# Side-chain changes in a nanobody against an Aspergillus crystallin-domain protein

The target is a beta/gamma crystallin 'Greek key' domain-containing protein from Aspergillus.

Target sequence: MRLALSFAASALLVTLTAAAPQAQPAPKVTIYNKGEYKGEQVTFAAKGECKSIAPRIESISIPGKSDVWCQVFNNRECQGEGGRVIVDSVAQFSVEEVYPAVICNVFRD

Starting nanobody, numbered sequentially along the chain: QVQLQESGGGLVQPGGSLRLSCAASGSFSGLFFAGWYRQPPGKQREWVATIAGQDVERYADSVKGRFAISRDNAKNTVYLQMNDLKPEDTAVYYCNARKNNKESWGQGTQVTVSS

Modelled complex:
């Protein structure tokens, strides 16, 4: 009595061929508490999250030719109206520019 | 919560111009980010232009030199000036704004470029 087990119906429905294009990873930004990209640092993706460093940001590194913008804040909670918009790295904020925090995003999102 | 209302869409011939407006309500002063997106018939929504802060502007390659984004903070309004319009610019145009970790989208305005 030979019955071949014949339902290798491998209906591999790989629905993982996603219909939607995968978003590229957001570029990374680094903030520093000393000028010239020195001191303590925080590296994060430009995804609109409030990021801070004590006592203030003294330099910020933004990838060259990136689609990134950042806005600095005079409080650690990124509340209220922000300061200037940054689209390029800043090697040294002036002594009058006391920004402990930043929000960064990409232009096309 | 911020609410956005687009206006200025319509039917225009190729080579024509339109100006879209996006009026914000709910104390949207100090816009950090505002942009225009469009959804052509049967296609995914695509980015068109962005203004960040007061005057940092970026454009999709397909609209550079033809479209200009601007803002009027006194009116809480963002504009998209569209010149030299082409049939491929036919889409529903949406404005988008972000402030304080909040994002808002308008309901869209139809732009149709056809002879």
């Amino acid at each position: 009595m030979r019955l071949a087990l014949s339902f290798a119906a491998s209906a591999l429905l790989v629905t993982l061929t996603a219909a939607a294009p995968q978003a590229q990873p957001a570029p990374k930004v680094t903030i520093y508490n000393k000028g010239e990209y020195k001191g303590e640092q925080v590296t994060f993706a430009a995804k609109g999250e409030c990021k801070s460093i004590a006592p203030r940001i003294e330099s910020i590194s933004i990838p060259g030719k990136s689609d990134v913008w950042c806005q600095v804040f005079n409080n650690r909670e990124c509340q209220g109206e922000g300061g200037r918009v940054i689209v390029d790295s800043v090697a040294q904020f002036s002594v009058e520019e006391v920004y402990p925090a930043v929000i960064c995003n990409v232009f096309r999102d | 919560q911020v609410q956005l209302q687009e206006s200025g869409g319509g039917l225009v011939q190729p080579g024509g111009s339109l100006r879209l407006s996006c009026a914000a309500s709910g104390s949207f002063s100090g816009l950090f980010f505002a942009g225009w997106y469009r959804q052509p018939p049967g296609k995914q929504r695509e980015w068109v232009a962005t203004i960040a802060g007061q005057d940092v502007e970026r454009y999709a390659d397909s609209v550079k030199g033809r479209f200009a984004i601007s803002r009027d903070n006194a009116k809480n309004t963002v504009y998209l000036q569209m010149n030299d319009l082409k049939p491929e610019d036919t889409a529903v145009y949406y404005c988008n704004a972000r402030k304080n970790n909040k994002e808002s989208w308008g309901q869209g305005t139809q732009v149709t470029v056809s002879s």

Every structure and binding outcome here is a prediction drawn from a modeled interface, not a measurement.

## 1. Position 58

The first candidate has leucine in place of Arg58, a binder CDR2 residue that rests against target Phe107. According to the prediction, it binds worse than the running best, here the starting design. No reliable pose emerges. Leucine may lack the reach or the polar tip that arginine supplies.

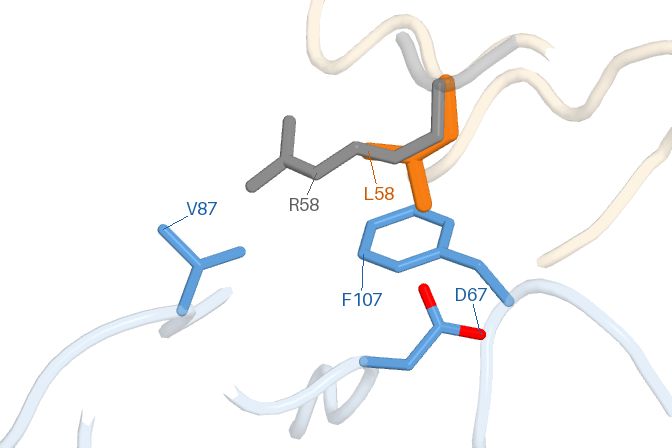
Leucine (orange) in place of binder Arg58 (gray), overlaid on the earlier pose, with target Asp67, Val87 and Phe107 in blue. Only one of the repeated predictions is pictured each time, with dashes for its possible hydrogen bonds; the text counts only contacts that most of the models share.

## 2. Positions 50 and 98

The binder takes methionine in place of Thr50 and tyrosine in place of Arg98. Thr50 touches target Phe107 and hydrogen-bonds to its backbone, while Arg98, in CDR3, forms a salt bridge with target Asp109. Following these mutations, the binder is predicted to bind more weakly. Its placement is uncertain. Losing either polar interaction could be responsible.

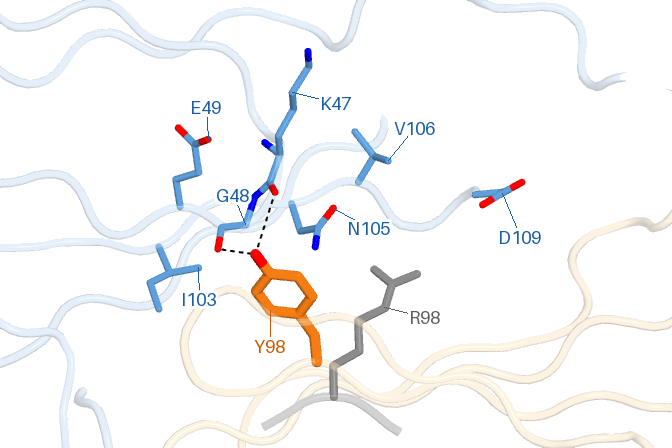
Tyrosine in place of binder Arg98, with target residues including Asn105, Val106 and Asp109.

## 3. Positions 32 and 53

This candidate carries threonine in place of Phe32 in CDR1 and methionine in place of Gly53 in CDR2. The phenylalanine lies against target Phe73 and Glu81, and the glycine grazes target Val85. The modeled interface is likely worse than that of the running best. No dependable pose is found. The loss of a ring or the added bulk at a glycine could each be costly.

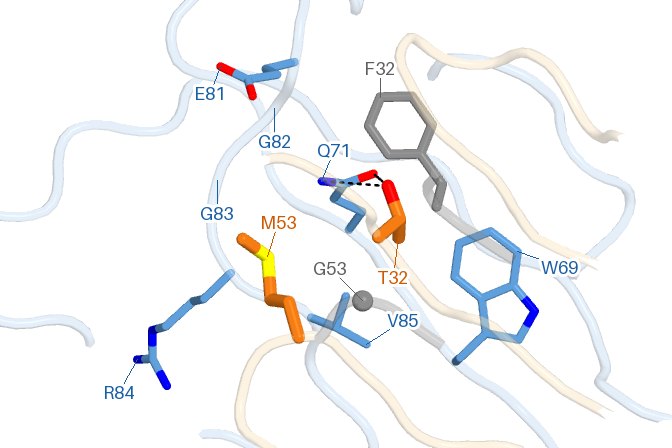
Threonine and methionine in place of binder Phe32 and Gly53, with target residues including Trp69, Glu81 and Val85.

## 4. Position 52

Arginine goes in place of Ala52, whose methyl group in CDR2 meets target Trp69 and Phe107. In predicted binding, the variant underperforms the running best. The model cannot place it with confidence, but a long, charged side chain plausibly fits poorly against these two aromatic rings.

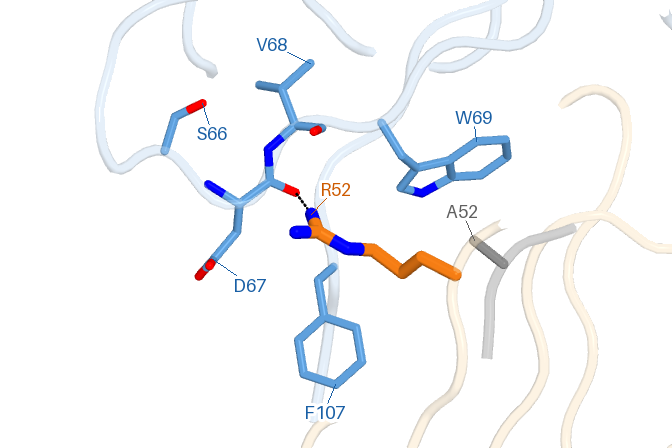
Arginine in place of binder Ala52, with target residues including Asp67, Trp69 and Phe107.

## 5. Positions 32 and 58

The binder has tyrosine in place of Phe32, which contacts target Phe73 and Glu81, and asparagine in place of Arg58, which contacts target Phe107. According to the prediction, this candidate binds worse than the running best. Its pose is unresolved. Since replacing Arg58 alone is already unfavorable in candidate 1, the tyrosine need not be at fault.

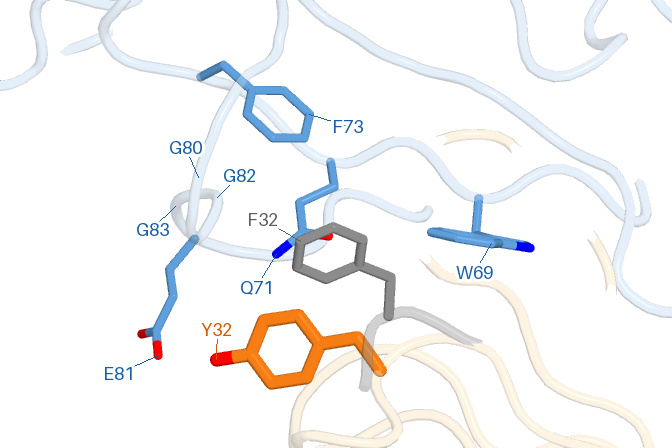
Tyrosine in place of binder Phe32, overlaid on the earlier pose, with target residues including Phe73 and Glu81.

## 6. Position 56

Isoleucine in place of Val56 adds one carbon to a CDR2 side chain that sits against target Val87 and Phe107. Following this mutation, the binder is expected to bind about as strongly as before. Isoleucine keeps both contacts and also reaches target Val85, apparently to little benefit in this setting. The mutation is not carried forward.

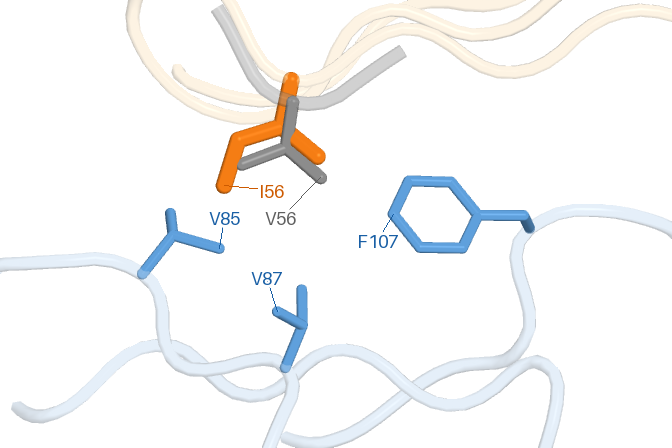
Isoleucine in place of binder Val56, with target Val85, Val87 and Phe107.

## 7. Position 58

Threonine in place of Arg58 shortens a binder side chain that leans on target Phe107. The computed interface is likely poorer than that of the running best. No trustworthy pose results. With leucine, asparagine and threonine all appearing in weaker candidates, arginine's length or charge seems to matter.

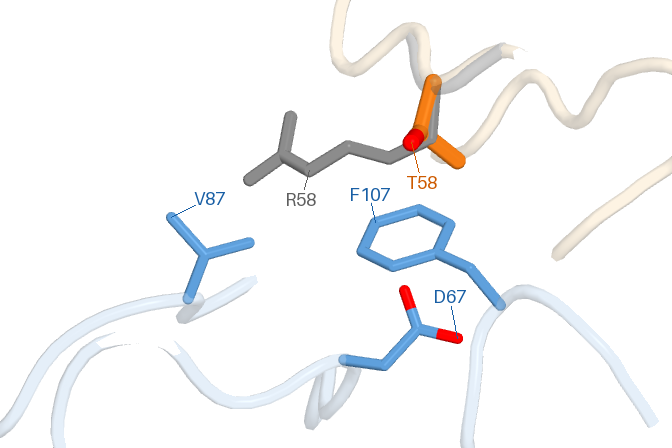
Threonine in place of binder Arg58, overlaid on the earlier pose, with target Asp67, Val87 and Phe107.

## 8. Positions 33 and 101

This candidate has alanine in place of Phe33 in CDR1 and threonine in place of Asn101 in CDR3. The phenylalanine presses on target Trp69 and Phe107, while the asparagine only brushes target Gly48 and Ile103. In predicted binding, the variant outperforms the running best by a wide margin, and both mutations are carried forward.

Binder Ala33 still touches target Trp69, and binder Thr101 meets target Glu49. The nanobody framework also gains contacts: Tyr37 lies against target Asp109, and Trp47 touches target Phe107 and hydrogen-bonds to its backbone. Removing the bulky ring may let this target segment settle against the framework, although neither mutation is tested alone.

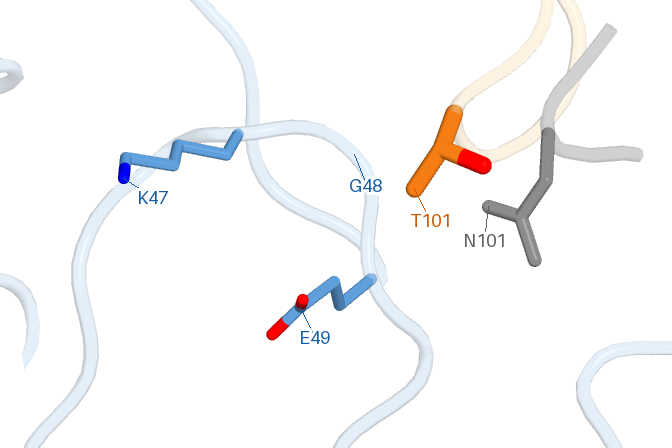
Threonine in place of binder Asn101, with the earlier binder overlaid on the new pose beside target Lys47, Gly48 and Glu49.

## 9. Position 52

Valine in place of Ala52 enlarges the binder side chain facing target Trp69 and Phe107. According to the prediction, this variant binds better than the running best, which it replaces.

Valine keeps both contacts and adds target Val85, and the pose shifts. Binder Asn100 now meets target Phe73 and hydrogen-bonds to the backbone of target Cys78 and Gly80. In exchange, binder Val56 loses a contact with target Val85, and binder Arg98 loses hydrogen bonds to the backbone of target Val106 and Phe107. A compact nonpolar group probably fills a space that arginine cannot suit.

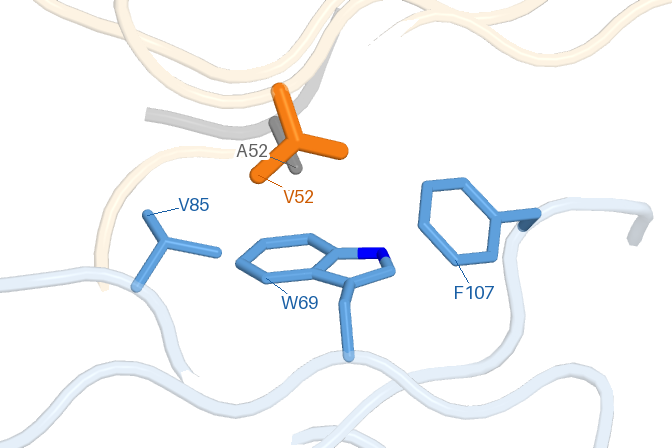
Valine in place of binder Ala52, with target Trp69, Val85 and Phe107.

## 10. Positions 29 and 53

The binder receives proline in place of Ser29 in CDR1 and lysine in place of Gly53. The old residues make only glancing contact with target Glu81 and Val85, respectively. Following these mutations, binding is predicted to be far weaker. The proline has no lasting target contact, while the lysine lies against target Val85. These small differences do not explain the drop, though adding proline or removing glycine could distort a loop.

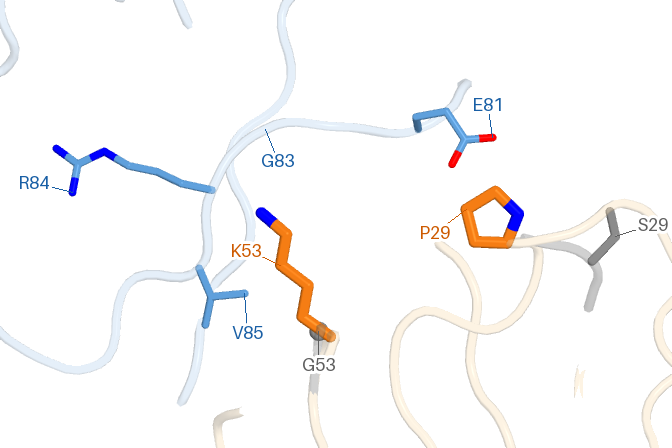
Proline and lysine in place of binder Ser29 and Gly53, with the earlier binder overlaid on the new pose beside target Glu81, Gly83, Arg84 and Val85.

## 11. Positions 31 and 103

This candidate has valine in place of Leu31, whose CDR1 backbone hydrogen-bonds to target Glu81, and histidine in place of Glu103, a CDR3 residue near the similarly charged target Asp109. The modeled interface is likely worse than that of the running best.

The histidine hydrogen-bonds to target Asp109, but the valine holds no steady contact. Binder Arg98 regains its bonds to the target backbone while losing one to target Asn105, and binder Asn100 loses target Phe73 and Cys78. These losses may outweigh the relief of charge repulsion.

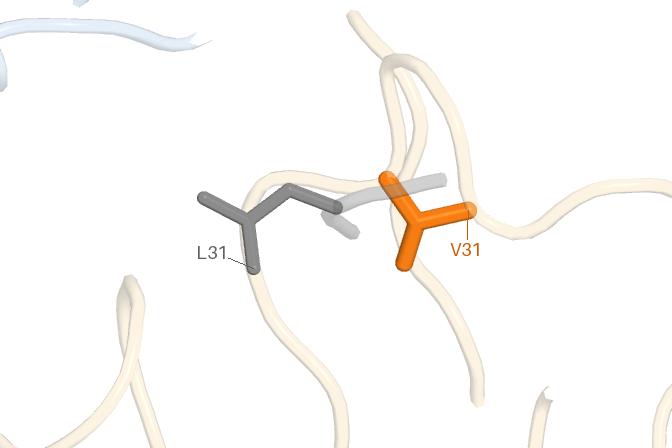
Valine in place of binder Leu31, with the earlier binder overlaid on the new pose and no target residue near enough to draw.

## 12. Positions 29 and 56

The binder takes threonine in place of Ser29, which skims target Glu81, and isoleucine in place of Val56, which now rests on target Phe107. In predicted binding, the variant outperforms the running best, and both mutations are kept.

The threonine remains marginal, whereas the isoleucine spans target Val85 and Phe107. That added nonpolar contact is a plausible cause. However, the same isoleucine makes no clear difference in candidate 6, so the gain may depend on the shifted pose or on the threonine.

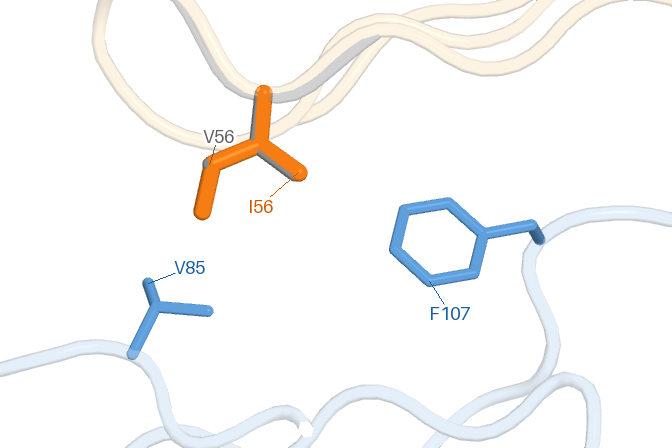
Isoleucine in place of binder Val56, with the earlier binder overlaid on the new pose beside target Val85 and Phe107.

## 13. Position 98

Isoleucine goes in place of binder Arg98, which lies along target Asn105 and pairs with target Asp109. According to the prediction, the variant binds far worse than the running best. No credible pose is available, but isoleucine cannot form a salt bridge, which suggests that this charge pair is an anchor.

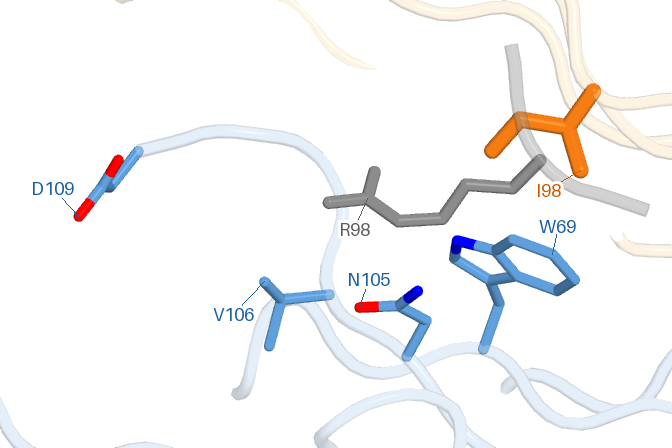
Isoleucine in place of binder Arg98, with target Trp69, Asn105, Val106 and Asp109.

## 14. Positions 98 and 99

Isoleucine in place of Arg98 now comes with arginine in place of Lys99. The old CDR3 residues form salt bridges with target Asp109 and Glu81, respectively. Following both mutations, the binder is expected to bind much more weakly than the running best. The pose is again uncertain. An arginine next door apparently cannot make up for the one removed.

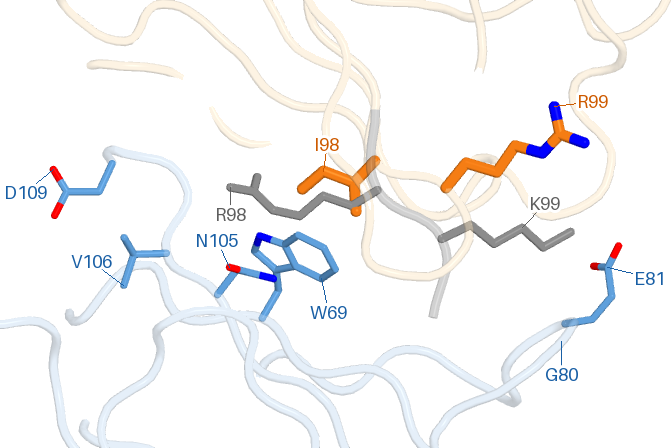
Isoleucine and arginine in place of binder Arg98 and Lys99, with target residues including Glu81, Asn105 and Asp109.

## 15. Position 102

Aspartate in place of Lys102 reverses the charge of a CDR3 residue that has no persistent target contact. The computed interface is likely far worse than that of the running best. Aspartate makes no steady contact either, so contacts do not explain the result. Longer-range repulsion from the target's acidic residues, or a change in loop shape, may contribute.

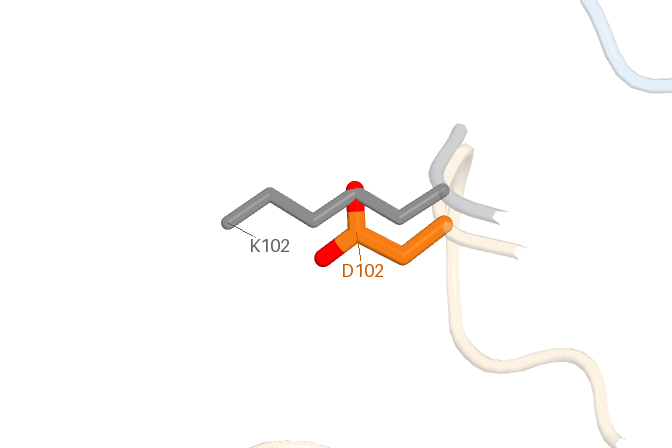
Aspartate in place of binder Lys102, with no target residue near enough to draw.

## 16. Position 52

Leucine in place of Val52 lengthens the binder side chain nestled among target Trp69, Val85 and Phe107. In predicted binding, the variant falls far short of the running best. Leucine retains only target Trp69, and binder Ile56 loses target Phe107. Binder Tyr37 moves its hydrogen bond from the backbone of target Asp109 to that of Phe107. Leucine probably exceeds the available space and disturbs the packing around it.

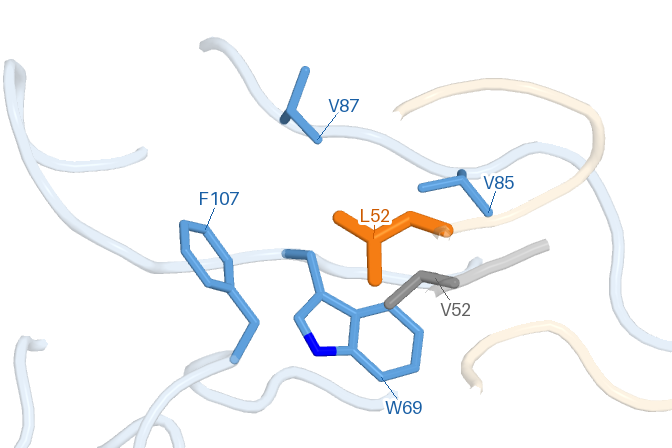
Leucine in place of binder Val52, with target Trp69, Val85, Val87 and Phe107.

## What the target wants from a binder

The overall best is candidate 12, predicted to bind far better than the starting nanobody. Its changed residues are Thr29, Ala33, Val52, Ile56 and Thr101.

Final sequence: QVQLQESGGGLVQPGGSLRLSCAASGSFTGLFAAGWYRQPPGKQREWVATIVGQDIERYADSVKGRFAISRDNAKNTVYLQMNDLKPEDTAVYYCNARKNTKESWGQGTQVTVSS

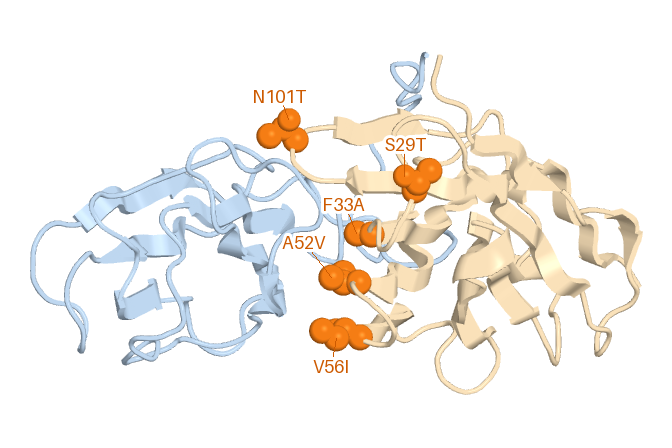
The whole final complex, with the target in pale blue, the binder in pale orange and the side chains that differ from the start as orange spheres.

The predictions favor closely fitted nonpolar side chains against target Trp69, Val85 and Phe107. At binder position 52, valine does best among the residues tried. Alanine at 33 and isoleucine at 56 complete the patch, though their gains come only alongside threonines at 101 and 29, respectively. Binder Arg58 is best left beside target Phe107.

Around this patch, the models favor positive charges and hydrogen-bond donors. Binder Arg98 and Lys99 pair with target Asp109 and Glu81, and binder Lys102 is preferred to aspartate even without direct contact. Binder Tyr37, Trp47 and Thr50 bond to the target backbone at Phe107 or Asp109, while binder Asn100 holds it at Cys78 and Gly80.

In the binder, the predictions argue against leucine or arginine at 52, shorter neutral residues at 58, loss of arginine at 98 and a negative charge at 102. Bulky replacements for Gly53 and changes to Phe32 also look unfavorable, although that evidence comes only from paired mutations.